A minibinder against a viral A-type inclusion protein from Lewinellaceae

The surface covered by this 82-residue minibinder was almost entirely helical. On the target, a viral A-type inclusion protein from Lewinellaceae (possibly one domain of it), the site ran from a methionine-rich patch to a more polar, threonine-bearing stretch, with a row of acidic side chains along one edge. All structures and outcomes here were computed rather than measured, so the predicted effects on binding may be mistaken.

Target sequence: MKFLYLFSLMLLLTACGNAESDAADSAEERAVTAAQEAAYSSMMEGHDRVMDQMGQITQAQRTITEQLTTGGHGEDYRELLLAANEQLEDADDAMMAWMNGHRPLDELRANMKEEEIMNFIRERTRAIADVEADIKTSLANAEQILTNEDHEHMDGDDHNH

Starting binder: DEEEIRRAEREFERLAEEAERHREDAEYYRKFLERAERYRRALRENPDMSDEERRRLLVETVLESKELYLEHLKRRFREGRR

Modelled complex:
Amino acid sequence: MKFLYLFSLMLLLTACGNAESDAADSAEERAVTAAQEAAYSSMMEGHDRVMDQMGQITQAQRTITEQLTTGGHGEDYRELLLAANEQLEDADDAMMAWMNGHRPLDELRANMKEEEIMNFIRERTRAIADVEADIKTSLANAEQILTNEDHEHMDGDDHNH
Amino acid sequence: DEEEIRRAEREFERLAEEAERHREDAEYYRKFLERAERYRRALRENPDMSDEERRRLLVETVLESKELYLEHLKRRFREGRR
């Protein structure tokens, strides 16, 4: 009677421990995989939003270049145009650098530990948000400068009439 | 004015280095070389071009080359997005 109880107890401990441990490990792996995919997807949504704005950067730089080429501006306005163009260029360069540093999720999974993957994605997500802020700031500044000064000097030379 | 031209020249050189690094994209590389040759030809054919006109030409070439580079990066992203 004591041997039957002991034998049954050993069988229960072995079977229960193995089955519950395997199920818990599998659930944890699925949770980690899902968290990585969600974070990666959120990062790529930021990329897509910024990419949609890149045409505006190029158009603003073309408009500024045309203004600088036609001339007839005072030195102060010319300096504002140059500074605005530099800011637009820096925002564009930041986006190109972000894209050039891109690594697919499969590559991250092949080369990094779980915690390293999440840290990489979080850092990339912060970086693309900073690029978006730079783009919006540079576009707003360029729009303000281009709108304010076009009306004051388009009629030619007004400082020596 | 000189500093803006030097800045644009450095940017064009960076874009040329990117095009060389990615010669496997033959369409991108060919289109970049076409822009570079167009720029050099315009300088040869207009040796008395003003600094402002030369700057505009260089900046336009840089902007077009950036657009080509962005198209190249978009293709890489689609291929590696998994």
């Amino acid at each position: 009677m004591k041997f039957l109880y002991l034998f049954s107890l050993m069988l229960l401990l072995t079977a229960c421990g193995n089955a519950e441990s395997d199920a818990a490990d599998s659930a944890e792996e699925r949770a980690v995989t899902a968290a990585q995919e969600a974070a990666y997807s959120s990062m790529m949504e930021g990329h897509d939003r910024v990419m949609d704005q890149m045409g505006q950067i190029t158009q603003a730089q073309r408009t500024i270049t045309e203004q600088l080429t036609t001339g007839g501006h005072g030195e102060d306005y010319r300096e504002l145009l140059l500074a605005a163009n530099e800011q637009l260029e820096d925002a564009d360069d930041a986006m190109m650098a972000w894209m050039n540093g891109h690594r697919p999720l499969d590559e991250l999974r092949a080369n990094m530990k779980e915690e390293e993957i999440m840290n990489f994605i979080r850092e990339r997500t912060r970086a693309i948000a900073d690029v978006e802020a730079d783009i919006k700031t540079s576009l707003a500044n360029a729009e303000q400068i281009l709108t304010n000064e076009d009306h004051e000097h388009m009629d030619g030379d007004d400082h020596n009439h | 004015d000189e500093e803006e031209i030097r800045r644009a020249e450095r940017e064009f050189e960076r874009l040329a280095e990117e095009a060389e690094r990615h010669r496997e994209d033959a369409e991108y590389y060919r289109k970049f070389l076409e822009r570079a040759e167009r720029y050099r030809r315009a300088l040869r054919e207009n040796p008395d071009m003003s600094d402002e006109e030369r700057r505009r030409l260089l900046v336009e070439t840089v902007l077009e080359s950036k657009e080509l580079y962005l198209e190249h990066l978009k293709r890489r992203f689609r291929e590696g997005r998994r």

The binder laid its third helix along the site, while its first helix faced the acidic edge. Each mutant was made from the best design at the time, the incumbent, and compared with it.

When V59->L was introduced into the starting binder, predicted binding held steady. The valine, on the third helix, rested against target T65, and leucine did the same. The extra carbon found no new partner, and valine was kept.

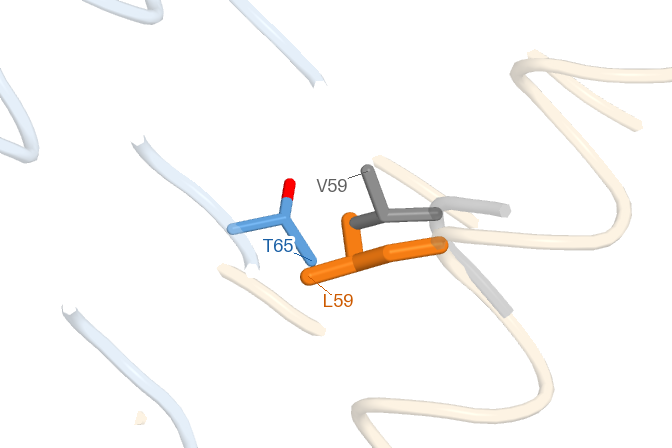
V59->L beside target T65, with the old side chain gray, the new one orange and the target blue. The close-ups each come from a single predicted structure, whose polar contacts are dashed; the text counts only contacts that most of the models share.

The mutant combining K66->R, L68->N and F77->M, modelled with the target, seemed a weaker binder and was dropped. In the incumbent, K66 paired with target D92 and lay against M96, binder L68 had no stable contact, and F77 sat among target M44, H47, W98, M99 and H102. The mutant could not be placed reliably, and the loss could not be assigned to any one mutation.

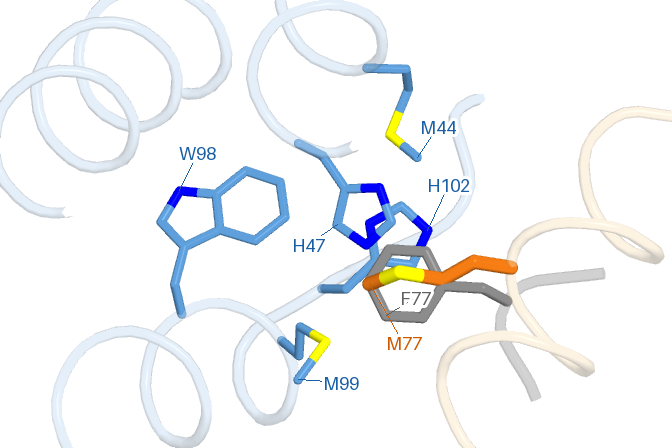
F77->M with target M44, H47, W98, M99 and H102.

The binder with E67->Y was expected to bind less avidly than the incumbent. This glutamate, midway along the third helix, had leaned on target T58 and formed a salt bridge with R62. The mutant's position was uncertain, but a bulky, neutral ring cannot replace a charge pair, which may explain the decline. Glutamate stayed.

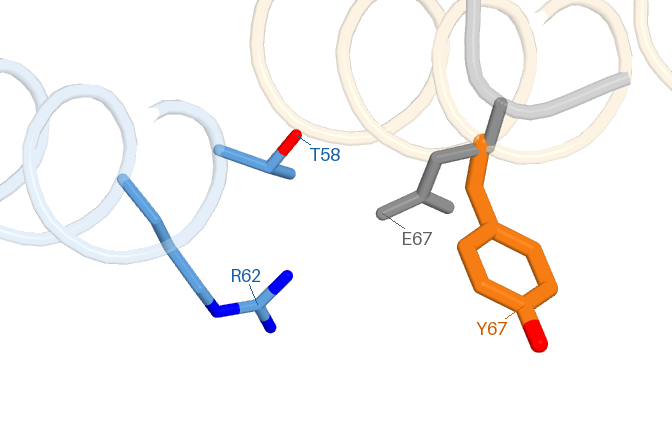
E67->Y with target T58 and R62.

Under R7->L, E52->R and L63->F, predicted binding was essentially unaffected. Binder L7 gave up the arginine's salt bridges to target E86 and E89 and only grazed L82, while position 52 traded a glancing contact with target T69 for one with T70. F63 kept the leucine's partners, target Q61 and R62, and added T58, which binder E67 lost. Gains and losses may have cancelled, and the incumbent remained.

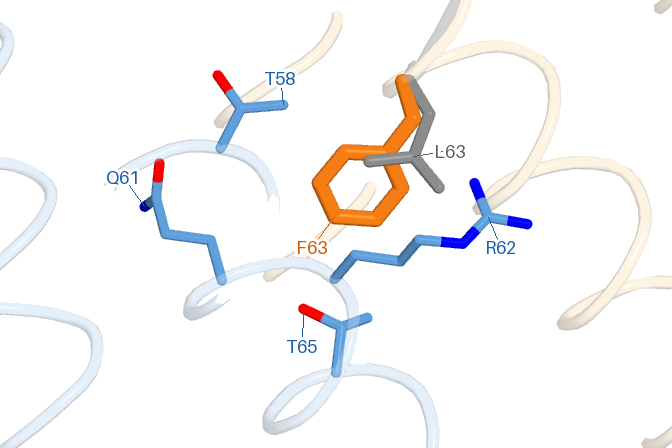
L63->F with target T58, Q61, R62 and T65, the old binder superimposed on the new pose.

As for L73->I, the mutant was predicted to bind much like the incumbent. Leucine had touched target M99, and isoleucine reached both M99 and M51, although binder R81 lost its contact with target M44. Either aliphatic shape apparently suited these methionines, and leucine was retained.

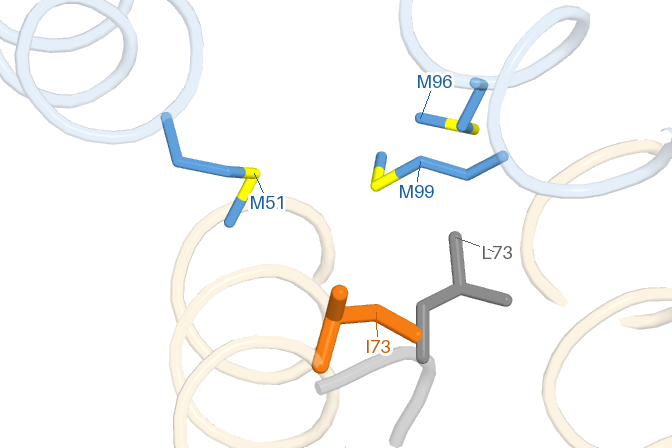
L73->I with target M51, M96 and M99.

When E11->H, R14->S and F77->S went in together, computed binding declined, and the mutant was set aside. Binder E11 had sat near the like charges of target E89 and D93, R14 had paired with that same D93, and F77 had occupied the pocket around target M44 and W98. No dependable pose emerged. Small, polar serines would plausibly forfeit both the salt bridge and the pocket packing, but their effects were not separated.

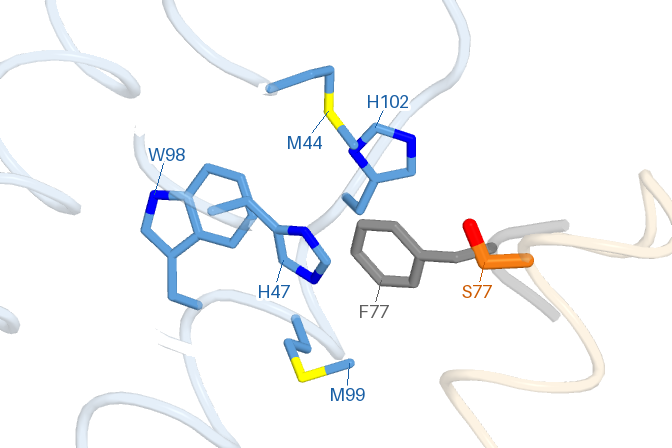
F77->S, laid onto the earlier design's pose, with target M44, H47, W98, M99 and H102.

Modelled in complex, the L63->S mutant appeared to be a weaker binder, so leucine stayed. It had lain against target Q61 and R62, polar residues whose methylene groups still offer a surface for packing. Serine was probably too short and polar to cover them, though the mutant's placement was too uncertain to show this.

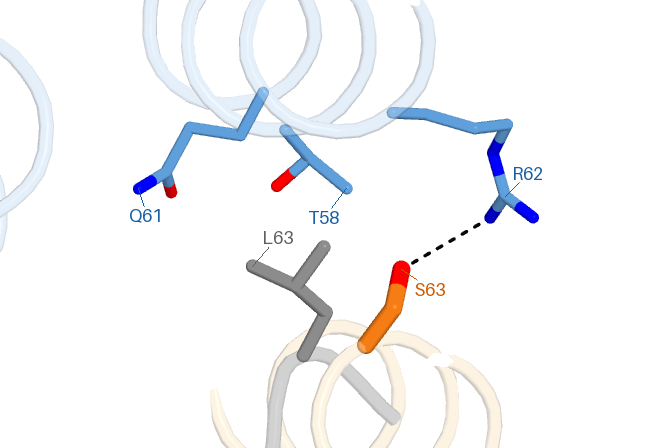
L63->S with target T58, Q61 and R62.

The binder carrying R7->K, R55->L and K66->N was expected to bind far less avidly than the incumbent. Binder R7 had paired with target E86 and E89, R55 had brushed target L68 and T69, and K66 had engaged target D92 and M96. Asparagine lacks lysine's charge and reach, which made position 66 a reasonable suspect, but with three mutations and no trustworthy pose that remained an inference. None was kept.

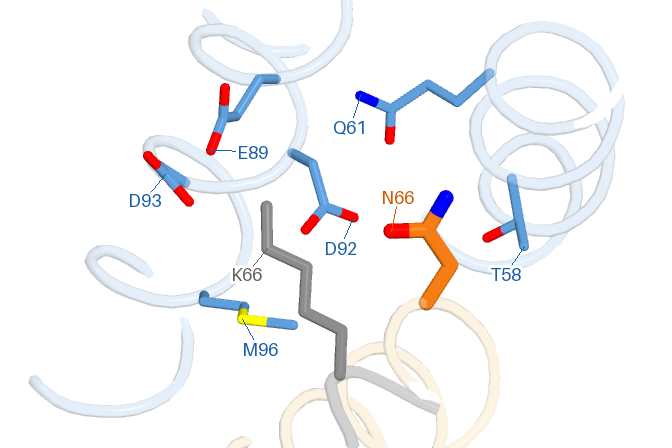
K66->N, laid onto the earlier design's pose, with target T58, Q61, E89, D92, D93 and M96.

Under E11->D, R14->W and L63->I, modelled binding was about the same, and the incumbent stood. Binder D11 still faced the like charges of target E89 and D93. W14 gave up the salt bridge to target D93 and merely skimmed M96, but binder R7 took over that bridge. I63 held target Q61 and R62 and added T58, suggesting again that another sizeable hydrophobe could serve here.

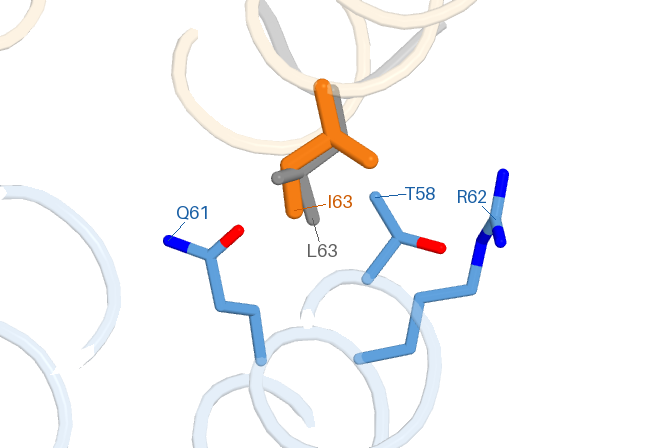
L63->I with target T58, Q61 and R62.

As for D1->N, the mutant was predicted to bind just like the incumbent. The binder's N-terminal residue made only a marginal contact with target R78, whether as aspartate or asparagine, so there was presumably little to lose. The mutation was not carried forward.

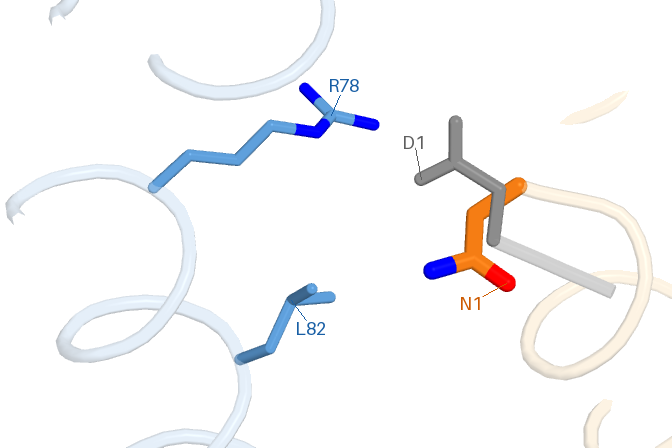
D1->N with target R78 and L82.

When F77->M was introduced alone, predicted binding improved greatly, and this mutant became the incumbent. Methionine lay against target M44, H47, W98 and H102, much as phenylalanine had, though without M99 in this model. The contacts alone did not explain the gain; perhaps a flexible thioether fitted the pocket better than a rigid ring. The earlier loss with this mutation therefore pointed to its companions, K66->R or L68->N.

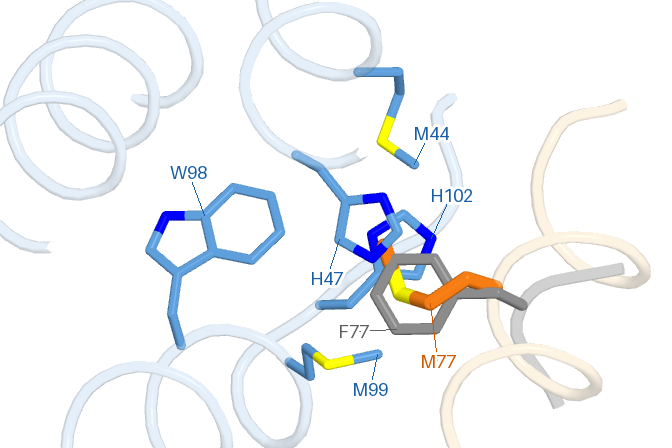
F77->M among target M44, H47, W98, M99 and H102.

The mutant with E11->H, R55->S and L70->Y, modelled on the target, seemed a far weaker binder and was discarded. Binder H11 settled against target E89, and S55 lost the arginine's hydrogen bond to target T69. Y70 kept the leucine's contacts with target M51 and M54, added M95 and M99, and hydrogen-bonded to D92, while binder K66 came off target M96. Despite its new contacts, the tyrosine may have crowded the centre of the interface, although it was not tested alone.

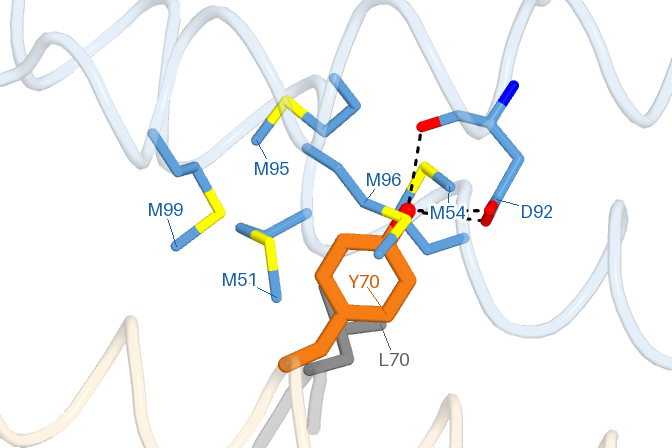
L70->Y with target M51, M54, D92, M95, M96 and M99.

The binder with R55->Y was expected to bind far more avidly, and it became the incumbent. Arginine, early in the third helix, had hydrogen-bonded to target T69, whereas tyrosine lay against both T65 and T69. Binder E52 and R56 also gained interactions with that T69, and L70 reached target M96. A flat ring probably covered the threonines better than a mobile, charged chain did, helping to seat the helix.

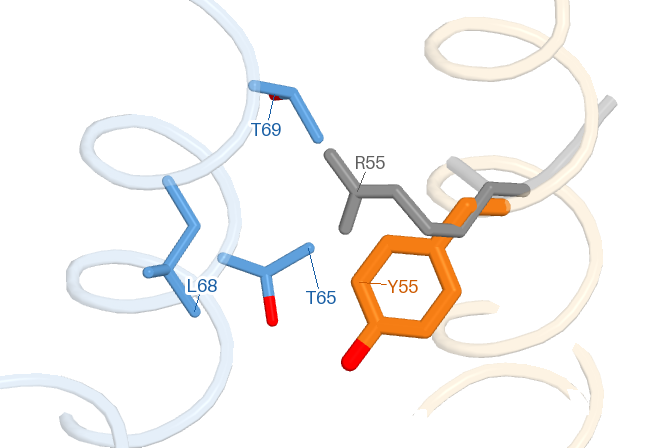
R55->Y with target T65, L68 and T69.

Under E52->N, R56->Y and M77->K, predicted binding was far worse, and the incumbent was unchanged. Binder E52 and R56 had both held target T69, while M77 had nestled among target M44, H47, M99 and H102. The mutant had no well-defined placement. Burying a lysine charge in that largely nonpolar pocket would be costly, though the other two mutations could have contributed.

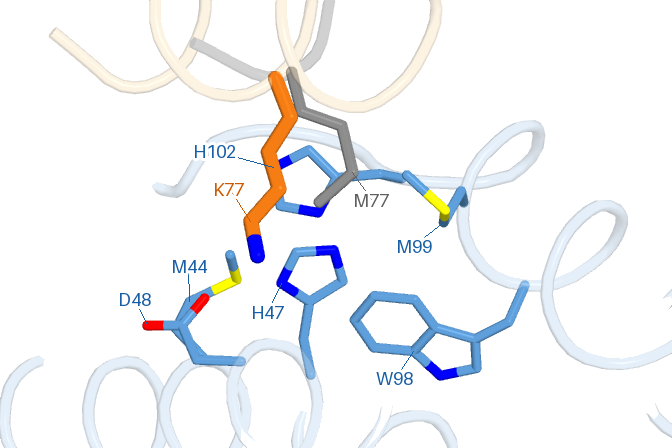
M77->K, laid onto the earlier design's pose, with target M44, H47, D48, W98, M99 and H102.

As for E52->N, R56->D and L73->D, this mutant was predicted to bind far more loosely and was also dropped. Again two partners of target T69 were replaced, now along with a leucine that had rested on target M96, M99 and N100. Aspartate would be poorly solvated against methionines, but no reliable pose confirmed this, and the shared changes at 52 and 56 might underlie both losses.

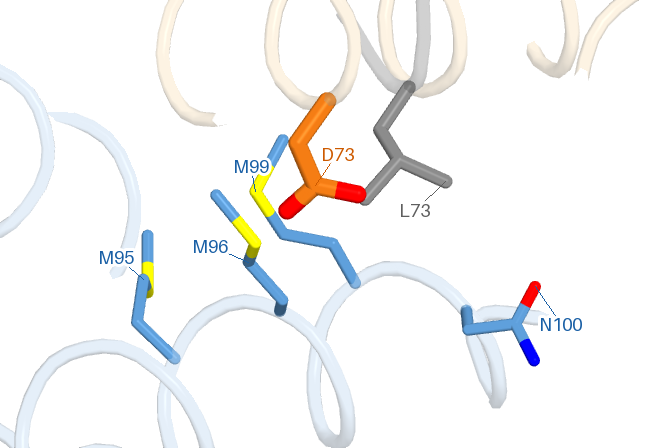
L73->D, laid onto the earlier design's pose, with target M95, M96, M99 and N100.

When E11->R was introduced into the incumbent, computed binding held steady. The mutation removed a like-charge approach to target D93 and laid arginine against E89, while binder K66 swapped a salt bridge with target D93 for one with E89. Matching the acidic edge was chemically sensible but brought no evident benefit alone, and it was not adopted at this step.

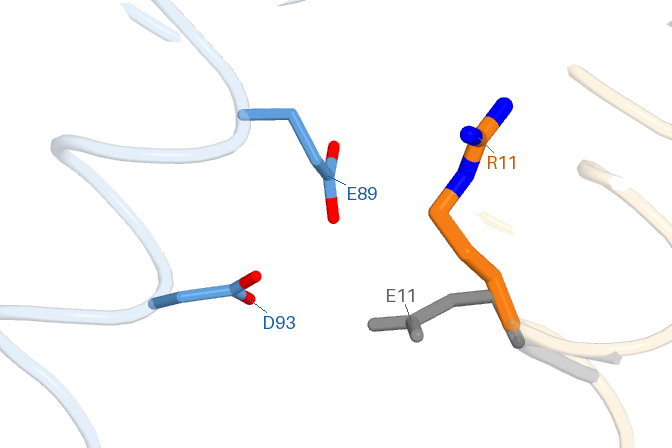
E11->R with target E89 and D93.

The mutant with R7->E, E60->D and R81->K seemed no different as a binder when modelled. Binder E7 brought a like charge near target E89, the shorter D60 lost the salt bridge to target R62, and K81, in the C-terminal tail, lost the one to target D48. These peripheral charge pairs apparently mattered little, and the incumbent stayed.

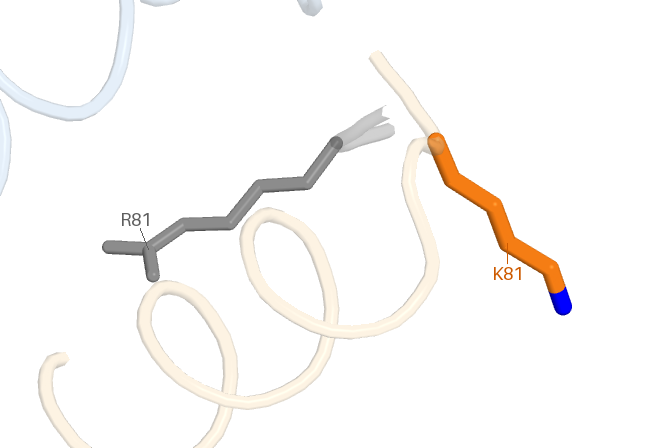
R81->K, with the old binder superimposed on the new pose and no target residue near enough to draw.

The binder with E11->R, V59->Q and K74->E was expected to bind more avidly, and all three mutations were kept. Binder R11 now formed a salt bridge with target D93 as well as touching E89, and Q59 lay on target T65 as valine had. E74 exchanged the lysine's contact with target M51 for a hydrogen bond to H47. Since E11->R alone had been neutral, the gain presumably needed one or both of the others.

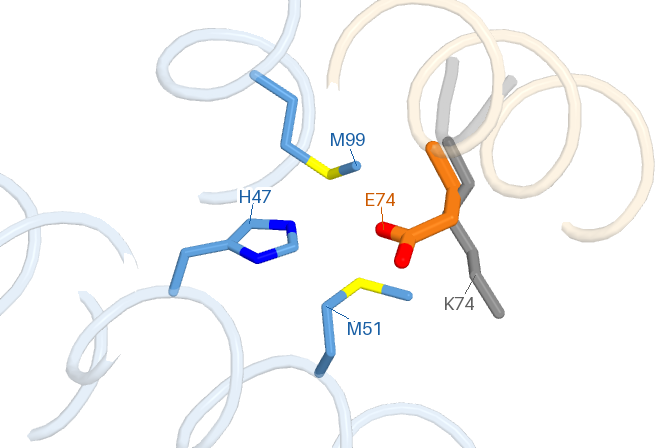
K74->E with target H47, M51 and M99.

That mutant was the best design overall. It carried E11->R, R55->Y, V59->Q, K74->E and F77->M, had a confidently modelled interface, and was predicted to bind far better than the starting binder.

Final binder: DEEEIRRAERRFERLAEEAERHREDAEYYRKFLERAERYRRALRENPDMSDEERYRLLQETVLESKELYLEHLERRMREGRR

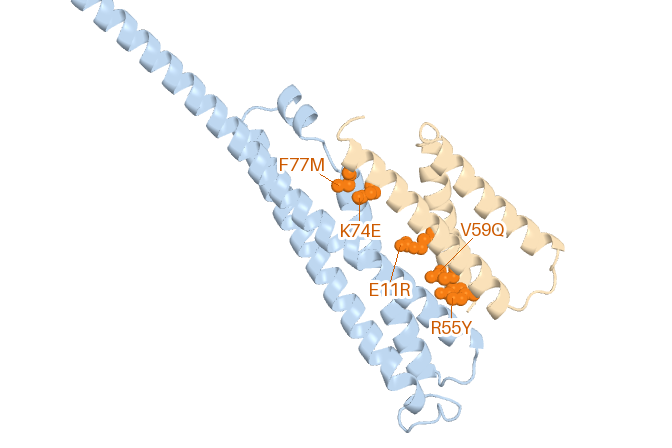
The final complex, with the target pale blue, the binder pale orange and the side chains that differ from the start as orange spheres.

The predictions favored an interface carried by the binder's third helix. At one end they preferred methionine at 77, in the pocket of target M44, H47, W98, M99 and H102, and at the other, tyrosine at 55 against target T65. Each gave a large predicted gain alone. Between them, the favored designs kept aliphatic side chains at 70 and 73 on the target's methionines, a sizeable hydrophobe at 63 over target Q61 and R62, lysine at 66 for target D92, and glutamate at 67 for target R62. Binder R11, Q59 and E74 were favored as a set, while the charges at 1, 7, 60 and 81 seemed negotiable.

The clearest things to avoid were serine at 63 and tyrosine at 67. On the less direct evidence of combined mutations, the predictions also disfavored a charge at 73, serine or lysine at 77, tyrosine at 70, replacing K66, and replacing E52 and R56 together where they met target T69.